Designing a minibinder against a CMP/dCMP-type deaminase domain

A phenylalanine on the target's last strand marked the site, its ring lying against the binder and its backbone paired with the binder's first strand. The target was a CMP/dCMP-type deaminase domain-containing protein. All structures and binding changes described here were computed rather than measured.

Target sequence: MSPFDYALEKCKETPHRRGYSRHFCVISTKKGKVISEGRNSYHKTHPLTAKASKRAGKPEKQCICAEVAALLKDRYRKGYRLTVVRLDSKDNPCLSQPCVTCIEVLKSFENIKIVEFST

Starting binder, 70 residues: SLLSKEDYPFILVRLIREEDGNIIVILRPRKGTKLSEEEIKEEFRRIIKRNPEYKRLKELVKDIVVDFNQ

Modelled complex:
Amino acid sequence: MSPFDYALEKCKETPHRRGYSRHFCVISTKKGKVISEGRNSYHKTHPLTAKASKRAGKPEKQCICAEVAALLKDRYRKGYRLTVVRLDSKDNPCLSQPCVTCIEVLKSFENIKIVEFST
Amino acid sequence: SLLSKEDYPFILVRLIREEDGNIIVILRPRKGTKLSEEEIKEEFRRIIKRNPEYKRLKELVKDIVVDFNQ
């Protein structure tokens, strides 16, 4: 099972809720082993997100995105590929390109050589 | 309804960062698409041209590859 397919299955586990987007992110090794995962939160914050959002011109955006949640769990920075997905209200894949905040965070994670996202 | 926000001819965009800082883009075609490889690449170019958040990505893209196998 690919990291992309795994992330889609995990993202479906979160029920759709109007006004809330569902994002899920997995980090995998070069050989494709999933080593960490995370989902977005609308109530949890983190200093890493807050600093990156401020640098990106969005200082109000402090809640944890799926990418940051997964990156924080890759404690020893063994990750090579970051895969993020989003599902619409009908569980279809839709655009999940990392936002400007997550792009700023990724500048500090040089071990991540591949970023992929659903469309 | 005939319209869906999944009108993109690809379902996955993979960005590979090379040592020189340039990016290789790999597109996975959406299942059932009848578009040619070049038509799929052109749709990606149109999307990044229209979206100002993709301006930096457009400057760094070195090559676009379509992966019909996955």
């Amino acid at each position: 099972m690919s990291p992309f397919d795994y992330a889609l299955e995990k993202c479906k586990e979160t029920p759709h809720r109007r006004g809330y987007s569902r994002h899920f992110c997995v980090i995998s090794t070069k050989k494709g082993k999933v080593i960490s995962e995370g989902r977005n939160s609308y109530h949890k914050t983190h200093p890493l997100t807050a600093k990156a959002s401020k640098r990106a011109g969005k200082p109000e955006k402090q809640c944890i995105c799926a990418e940051v949640a997964a990156l924080l769990k890759d404690r020893y920075r063994k990750g090579y590929r970051l895969t993020v997905v989003r599902l619409d209200s009908k569980d279809n894949p839709c655009l999940s390109q990392p936002c400007v905040t997550c792009i700023e965070v990724l500048k500090s994670f040089e071990n991540i050589k591949i970023v992929e996202f659903s469309t | 309804s005939l319209l869906s926000k999944e009108d993109y001819p690809f379902i996955l965009v993979r960005l590979i960062r090379e040592e020189d800082g340039n990016i290789i883009v790999i597109l996975r075609p959406r299942k059932g698409t009848k578009l040619s490889e070049e038509e799929i690449k052109e749709e990606f170019r149109r999307i990044i041209k229209r979206n100002p958040e993709y301006k930096r990505l457009k400057e760094l893209v070195k090559d676009i590859v379509v992966d019909f196998n996955q």

Binder residues 11 to 17 ran alongside target residues 113 to 119, including that phenylalanine, Phe117. Each variant was made from, and compared with, the best design so far, called the parent.

1. Glutamine in place of Arg14, on the binder's first strand, was a predicted regression from the parent. Arginine had rested against target Ile114 and formed a salt bridge with target Glu116. Neutral glutamine could not make that bridge, a plausible cause, although the variant could not be placed reliably.

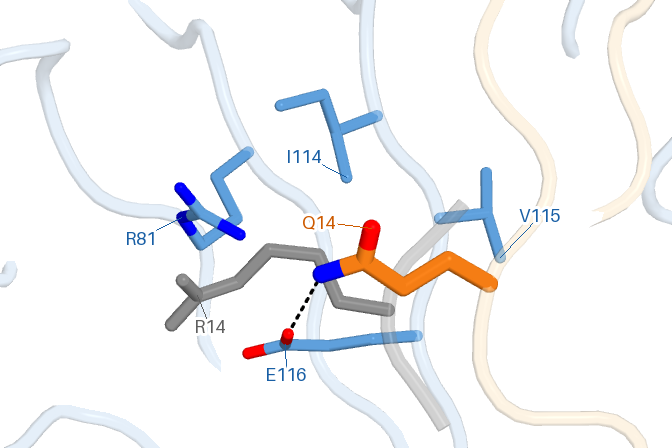
Glutamine (orange) in place of binder Arg14 (gray), with target Arg81, Ile114 and Glu116 in blue. The close-ups each come from a single predicted structure, whose polar contacts are dashed; the text follows the consensus of the predictions, so the two can differ.

2. Per the model, valine in place of Leu12 and tyrosine in place of Leu15 probably lowered affinity sharply. Both first-strand leucines had touched target Phe117, and Leu12 also met target Phe4 and Glu116. Shrinking one and enlarging the other may have spoiled the fit, but no trustworthy pose emerged.

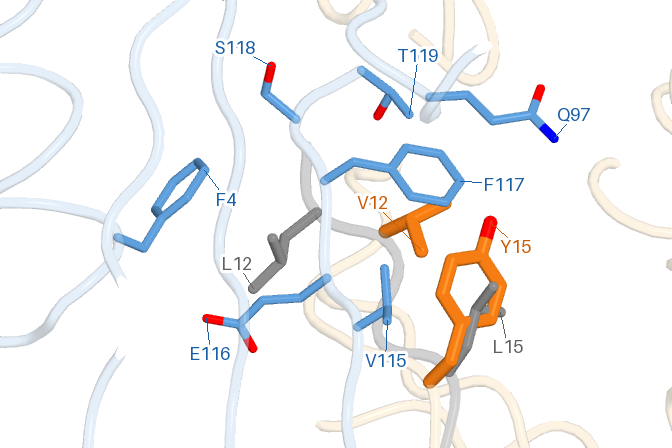
Valine and tyrosine in place of binder Leu12 and Leu15, laid onto the parent's pose near target Phe4, Glu116 and Phe117.

3. With aspartate in place of loop residue Glu6 and lysine in place of Arg14, predicted binding deteriorated greatly. Both charges were preserved, the first near target Asp88 and the second near target Glu116. Arginine's broad, flat tip may therefore have mattered, though the paired substitutions and an uncertain pose left this open.

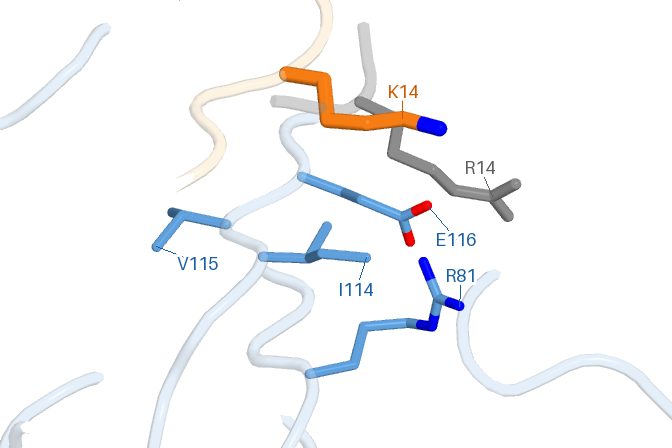
Lysine in place of binder Arg14, with target Arg81, Ile114 and Glu116.

4. The modeled complex suggested that lysine in place of Glu6 and histidine in place of Arg30 left binding about the same. Glu6 had sat near the like-charged target Asp88, and Arg30 had hydrogen-bonded to the backbone of target Thr119. Neither new loop residue kept a lasting contact, so the effects may have been small or offsetting. The parent was retained.

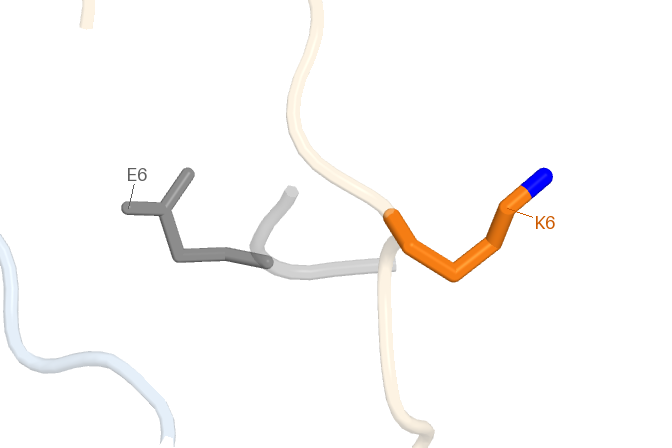
Lysine in place of binder Glu6, with the parent laid onto the new pose and no target residue close enough to draw.

5. Glutamine in place of Lys5 and phenylalanine in place of Leu12 amounted to a large predicted regression. Lys5, in a loop, had only grazed target Asp88, whereas Leu12 had nestled against target Phe4, Glu116 and Phe117. A rigid ring may have been too bulky there, but the model gave no dependable placement.

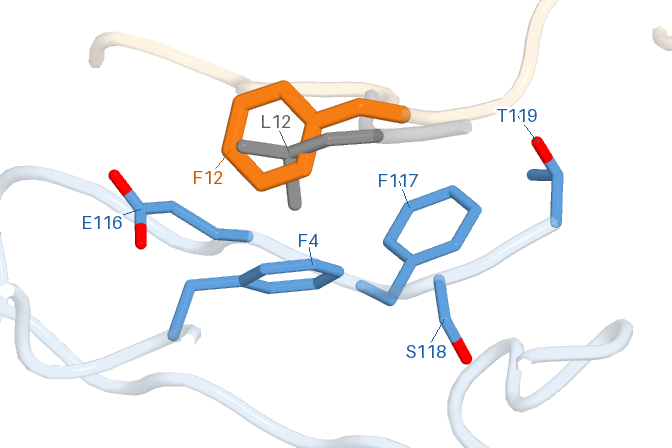
Phenylalanine in place of binder Leu12, with target Phe4, Glu116 and Phe117.

6. Per the model, aspartate in place of Ile11 and lysine in place of Arg17 probably boosted affinity. These ends of the first strand kept their backbone pairing with target Thr119 and Lys113. However, packing on target Pro93 and a hydrogen bond to target Ile112 disappeared, binder Leu12 left target Phe117, and Lys17 sat near the like-charged Lys113. The contacts did not explain the gain. Both substitutions were carried forward.

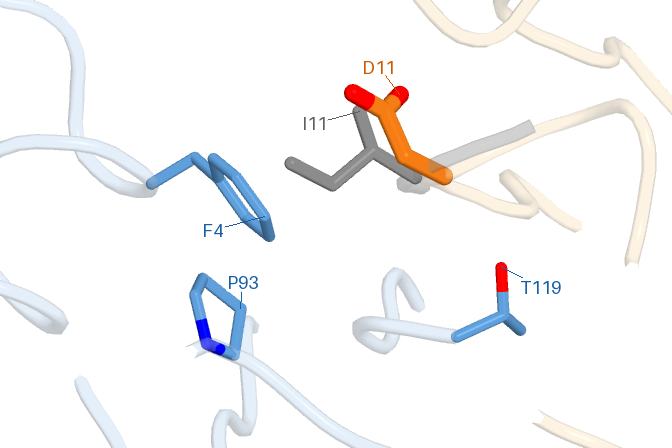
Aspartate in place of binder Ile11, with target Phe4, Pro93 and Thr119.

7. With leucine in place of Arg14 and glycine in place of Arg56, computed binding deteriorated severely. Leucine still touched target Glu116 but gave up the salt bridge and the packing on target Ile114. Glycine removed a positive charge near target Lys107, yet its flexibility may have unsettled the binder's second helix.

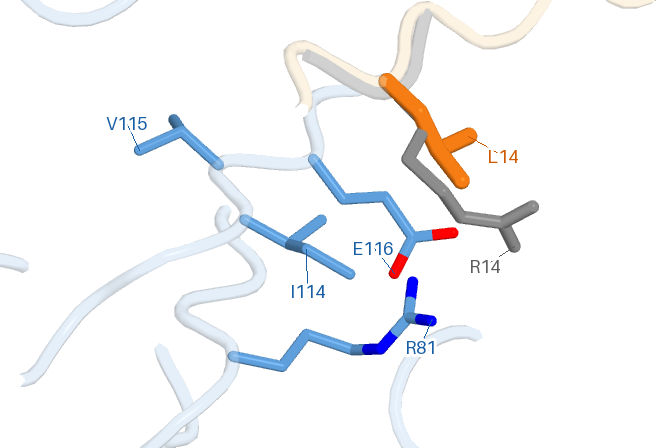
Leucine in place of binder Arg14, with target Arg81, Ile114 and Glu116.

8. The modeled complex suggested that histidine in place of Asp11 and tyrosine in place of Val13 loosened binding greatly. Backbone pairing with target Thr119 and Phe117 vanished, and the binder took a different pose, with tyrosine against target Phe4 and hydrogen-bonded to target Asp5. The larger side chains may not have fitted the original strand alignment.

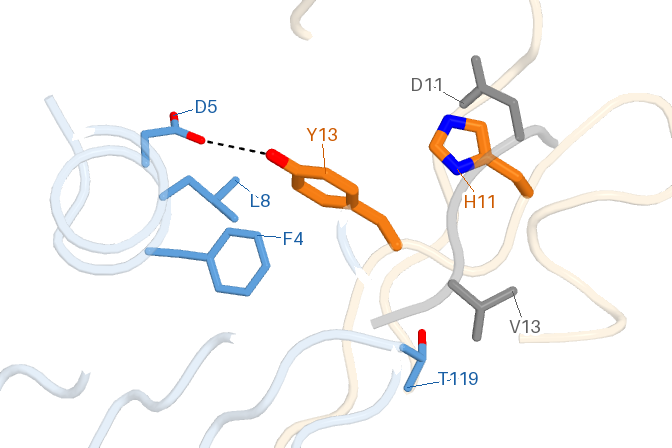
Histidine and tyrosine in place of binder Asp11 and Val13, with the parent laid onto the new pose near target Phe4, Asp5 and Thr119.

9. Methionine in place of Ile47 and glutamate in place of Arg56 made a predicted improvement on the parent. On the second helix, the charge reversal turned a like-charge pairing with target Lys107 into a salt bridge. That seemed the likelier cause, since first-helix position 47 had no steady target contact before or after, but neither substitution was tested alone. Both were kept.

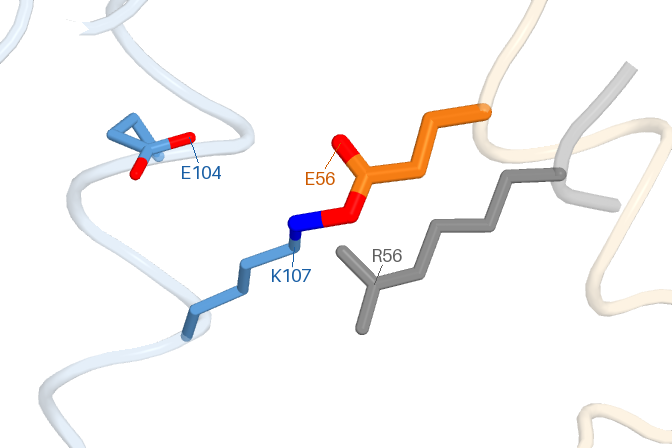
Glutamate in place of binder Arg56, with target Glu104 and Lys107.

10. Per the model, serine in place of Arg14 and arginine in place of Leu15 probably lowered affinity. Serine offered target Glu116 only a hydrogen bond, while arginine kept the backbone pairing with target Val115 but lost leucine's nonpolar contact with target Phe117. Binder Glu56 also lost its bridge to target Lys107.

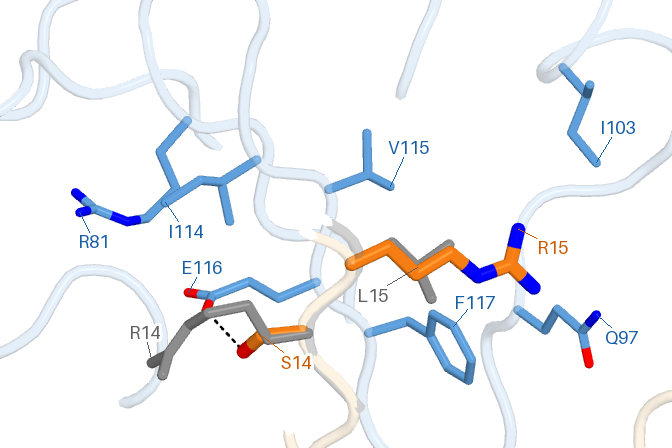
Serine and arginine in place of binder Arg14 and Leu15, with target Val115, Glu116 and Phe117.

11. With glycine in place of Asp11 and alanine in place of Ile48, predicted binding deteriorated. Position 11 still paired with target Thr119, and first-helix position 48 had no stable target contact either way, but binder Glu56 parted from target Lys107. A floppier strand or looser internal packing may have been responsible.

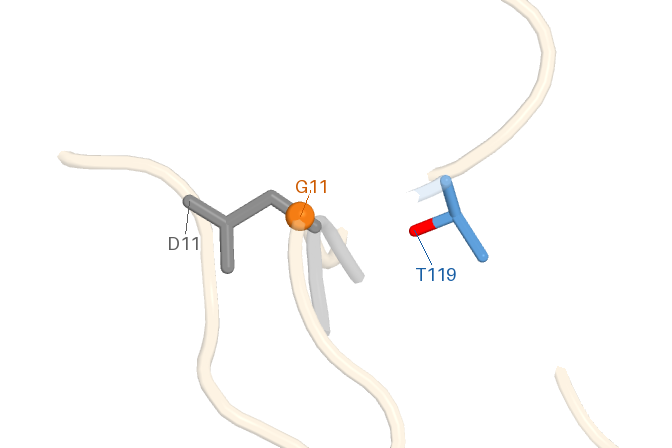
Glycine in place of binder Asp11, with target Thr119.

12. The modeled complex suggested that phenylalanine in place of Val13 and arginine in place of Lys17 loosened binding. Phenylalanine kept the contacts with target Phe117 and reached target Thr119, which also gained hydrogen bonds from binder Asp11 and Leu12. Arginine hydrogen-bonded to the backbone of target Leu106 but no longer paired with target Lys113. Fraying at that end may have outweighed the new contacts.

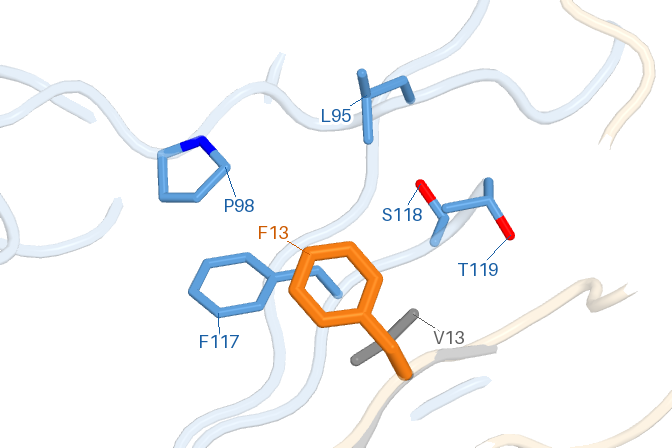
Phenylalanine in place of binder Val13, with target Leu95, Phe117 and Thr119.

13. Aspartate in place of Lys17 was a predicted step back from the parent. It kept the backbone pairing with target Lys113, leaned against that residue and removed a like-charge pairing. These contacts looked favorable and did not account for the loss.

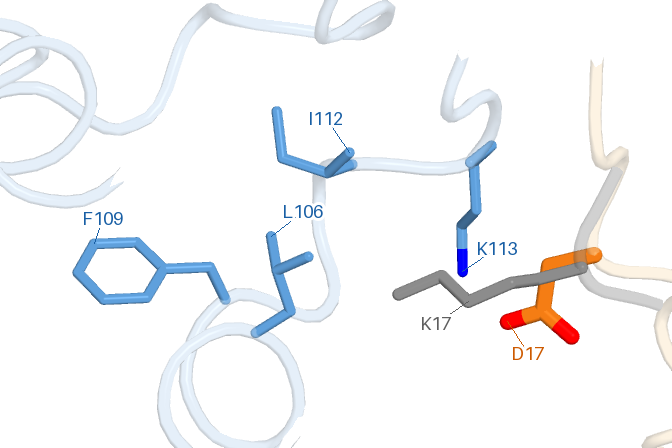
Aspartate in place of binder Lys17, with target Leu106, Ile112 and Lys113.

14. Per the model, valine in place of Leu3 and tryptophan in place of Phe10, both loop positions, probably lowered affinity. Position 3 never engaged the target steadily. Phe10 had held target Thr119 through packing and a backbone hydrogen bond, whereas tryptophan, perhaps too large, merely brushed it. Binder Arg30 also let go of Thr119, and new packing on target Ser118 and Leu106 apparently did not compensate.

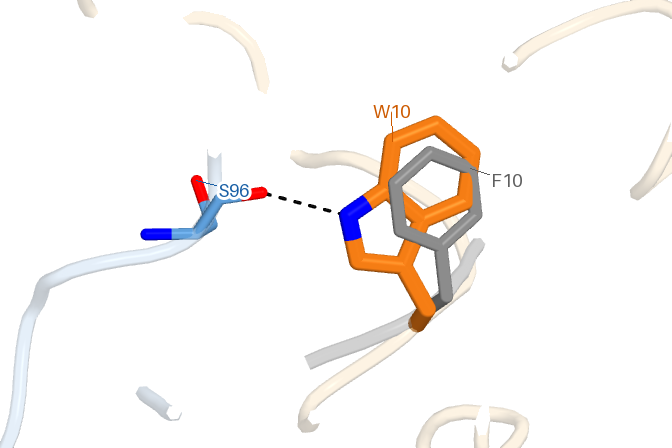
Tryptophan in place of binder Phe10, with the parent laid onto the new pose near target Ser96.

15. With methionine in place of Leu15 and phenylalanine in place of Glu53, expected binding deteriorated steeply. Methionine preserved leucine's contacts with target Val115 and Phe117. Loop residue Glu53 had lain against target Lys58 and Val100, while phenylalanine only skimmed Val100. That loss may have mattered, though a cost from the more flexible methionine could not be excluded.

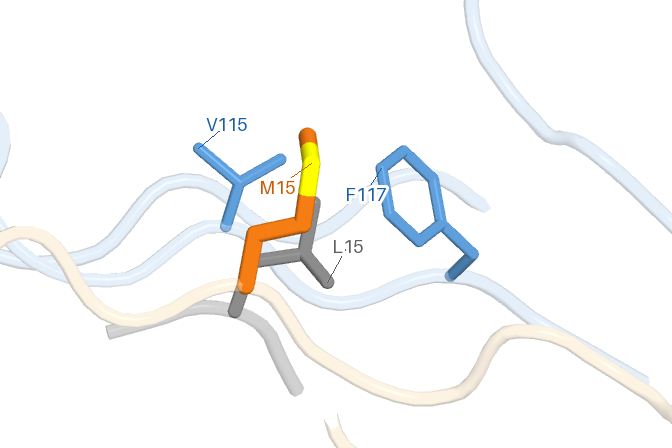
Methionine in place of binder Leu15, with target Val115 and Phe117.

16. The modeled complex suggested that phenylalanine in place of Tyr54 tightened binding. This loop tyrosine had hydrogen-bonded to the backbone of target Gln97 and touched target Pro98. Without its hydroxyl, the ring settled against target Phe117, and binder Leu15 gained contact with target Cys102. Removing the polar tether seemingly allowed a better hydrophobic cluster, and the substitution was kept.

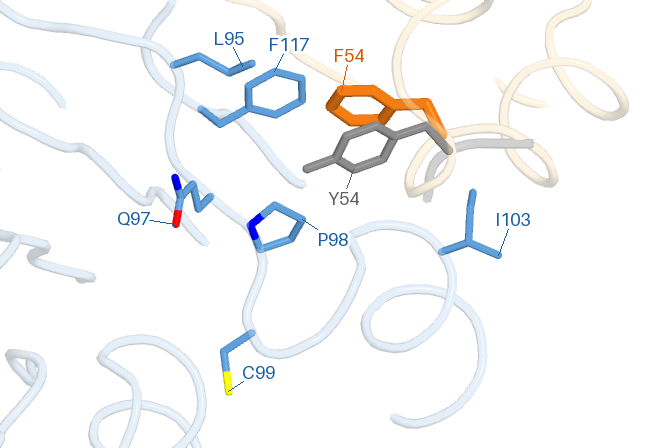
Phenylalanine in place of binder Tyr54, with target Gln97, Pro98 and Phe117.

Variant 16 was the best overall, carrying Asp11, Lys17, Met47, Phe54 and Glu56. It was predicted to bind far better than the starting design, through a confidently modeled interface.

Final sequence: SLLSKEDYPFDLVRLIKEEDGNIIVILRPRKGTKLSEEEIKEEFRRMIKRNPEFKELKELVKDIVVDFNQ

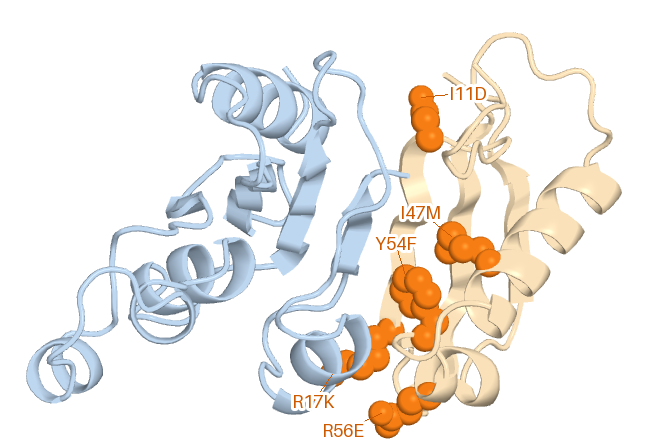
The final complex, with the target pale blue, the binder pale orange and side chains that differ from the start as orange spheres.

The predictions favored a binder strand whose positions 11, 13, 15 and 17 paired with the backbone of target Thr119, Phe117, Val115 and Lys113. Around target Phe117 they favored nonpolar side chains: a compact valine at 13, leucine at 15 and phenylalanine at 54, joined in the final model by Met47. Binder Leu12 covered target Phe4, and binder Phe10 held target Thr119.

The preferred binder charges were arginine at 14 facing target Glu116, glutamate at 56 facing target Lys107, and lysine at 17, which reached target Glu110 in the final model. Aspartate at 17 was disfavored, as was every variant that replaced Arg14. Variants that altered Phe10, Leu12, Val13 or Leu15 also fared worse, though always with a second substitution, so the predictions more tentatively favored keeping those side chains at their original size and nonpolar character.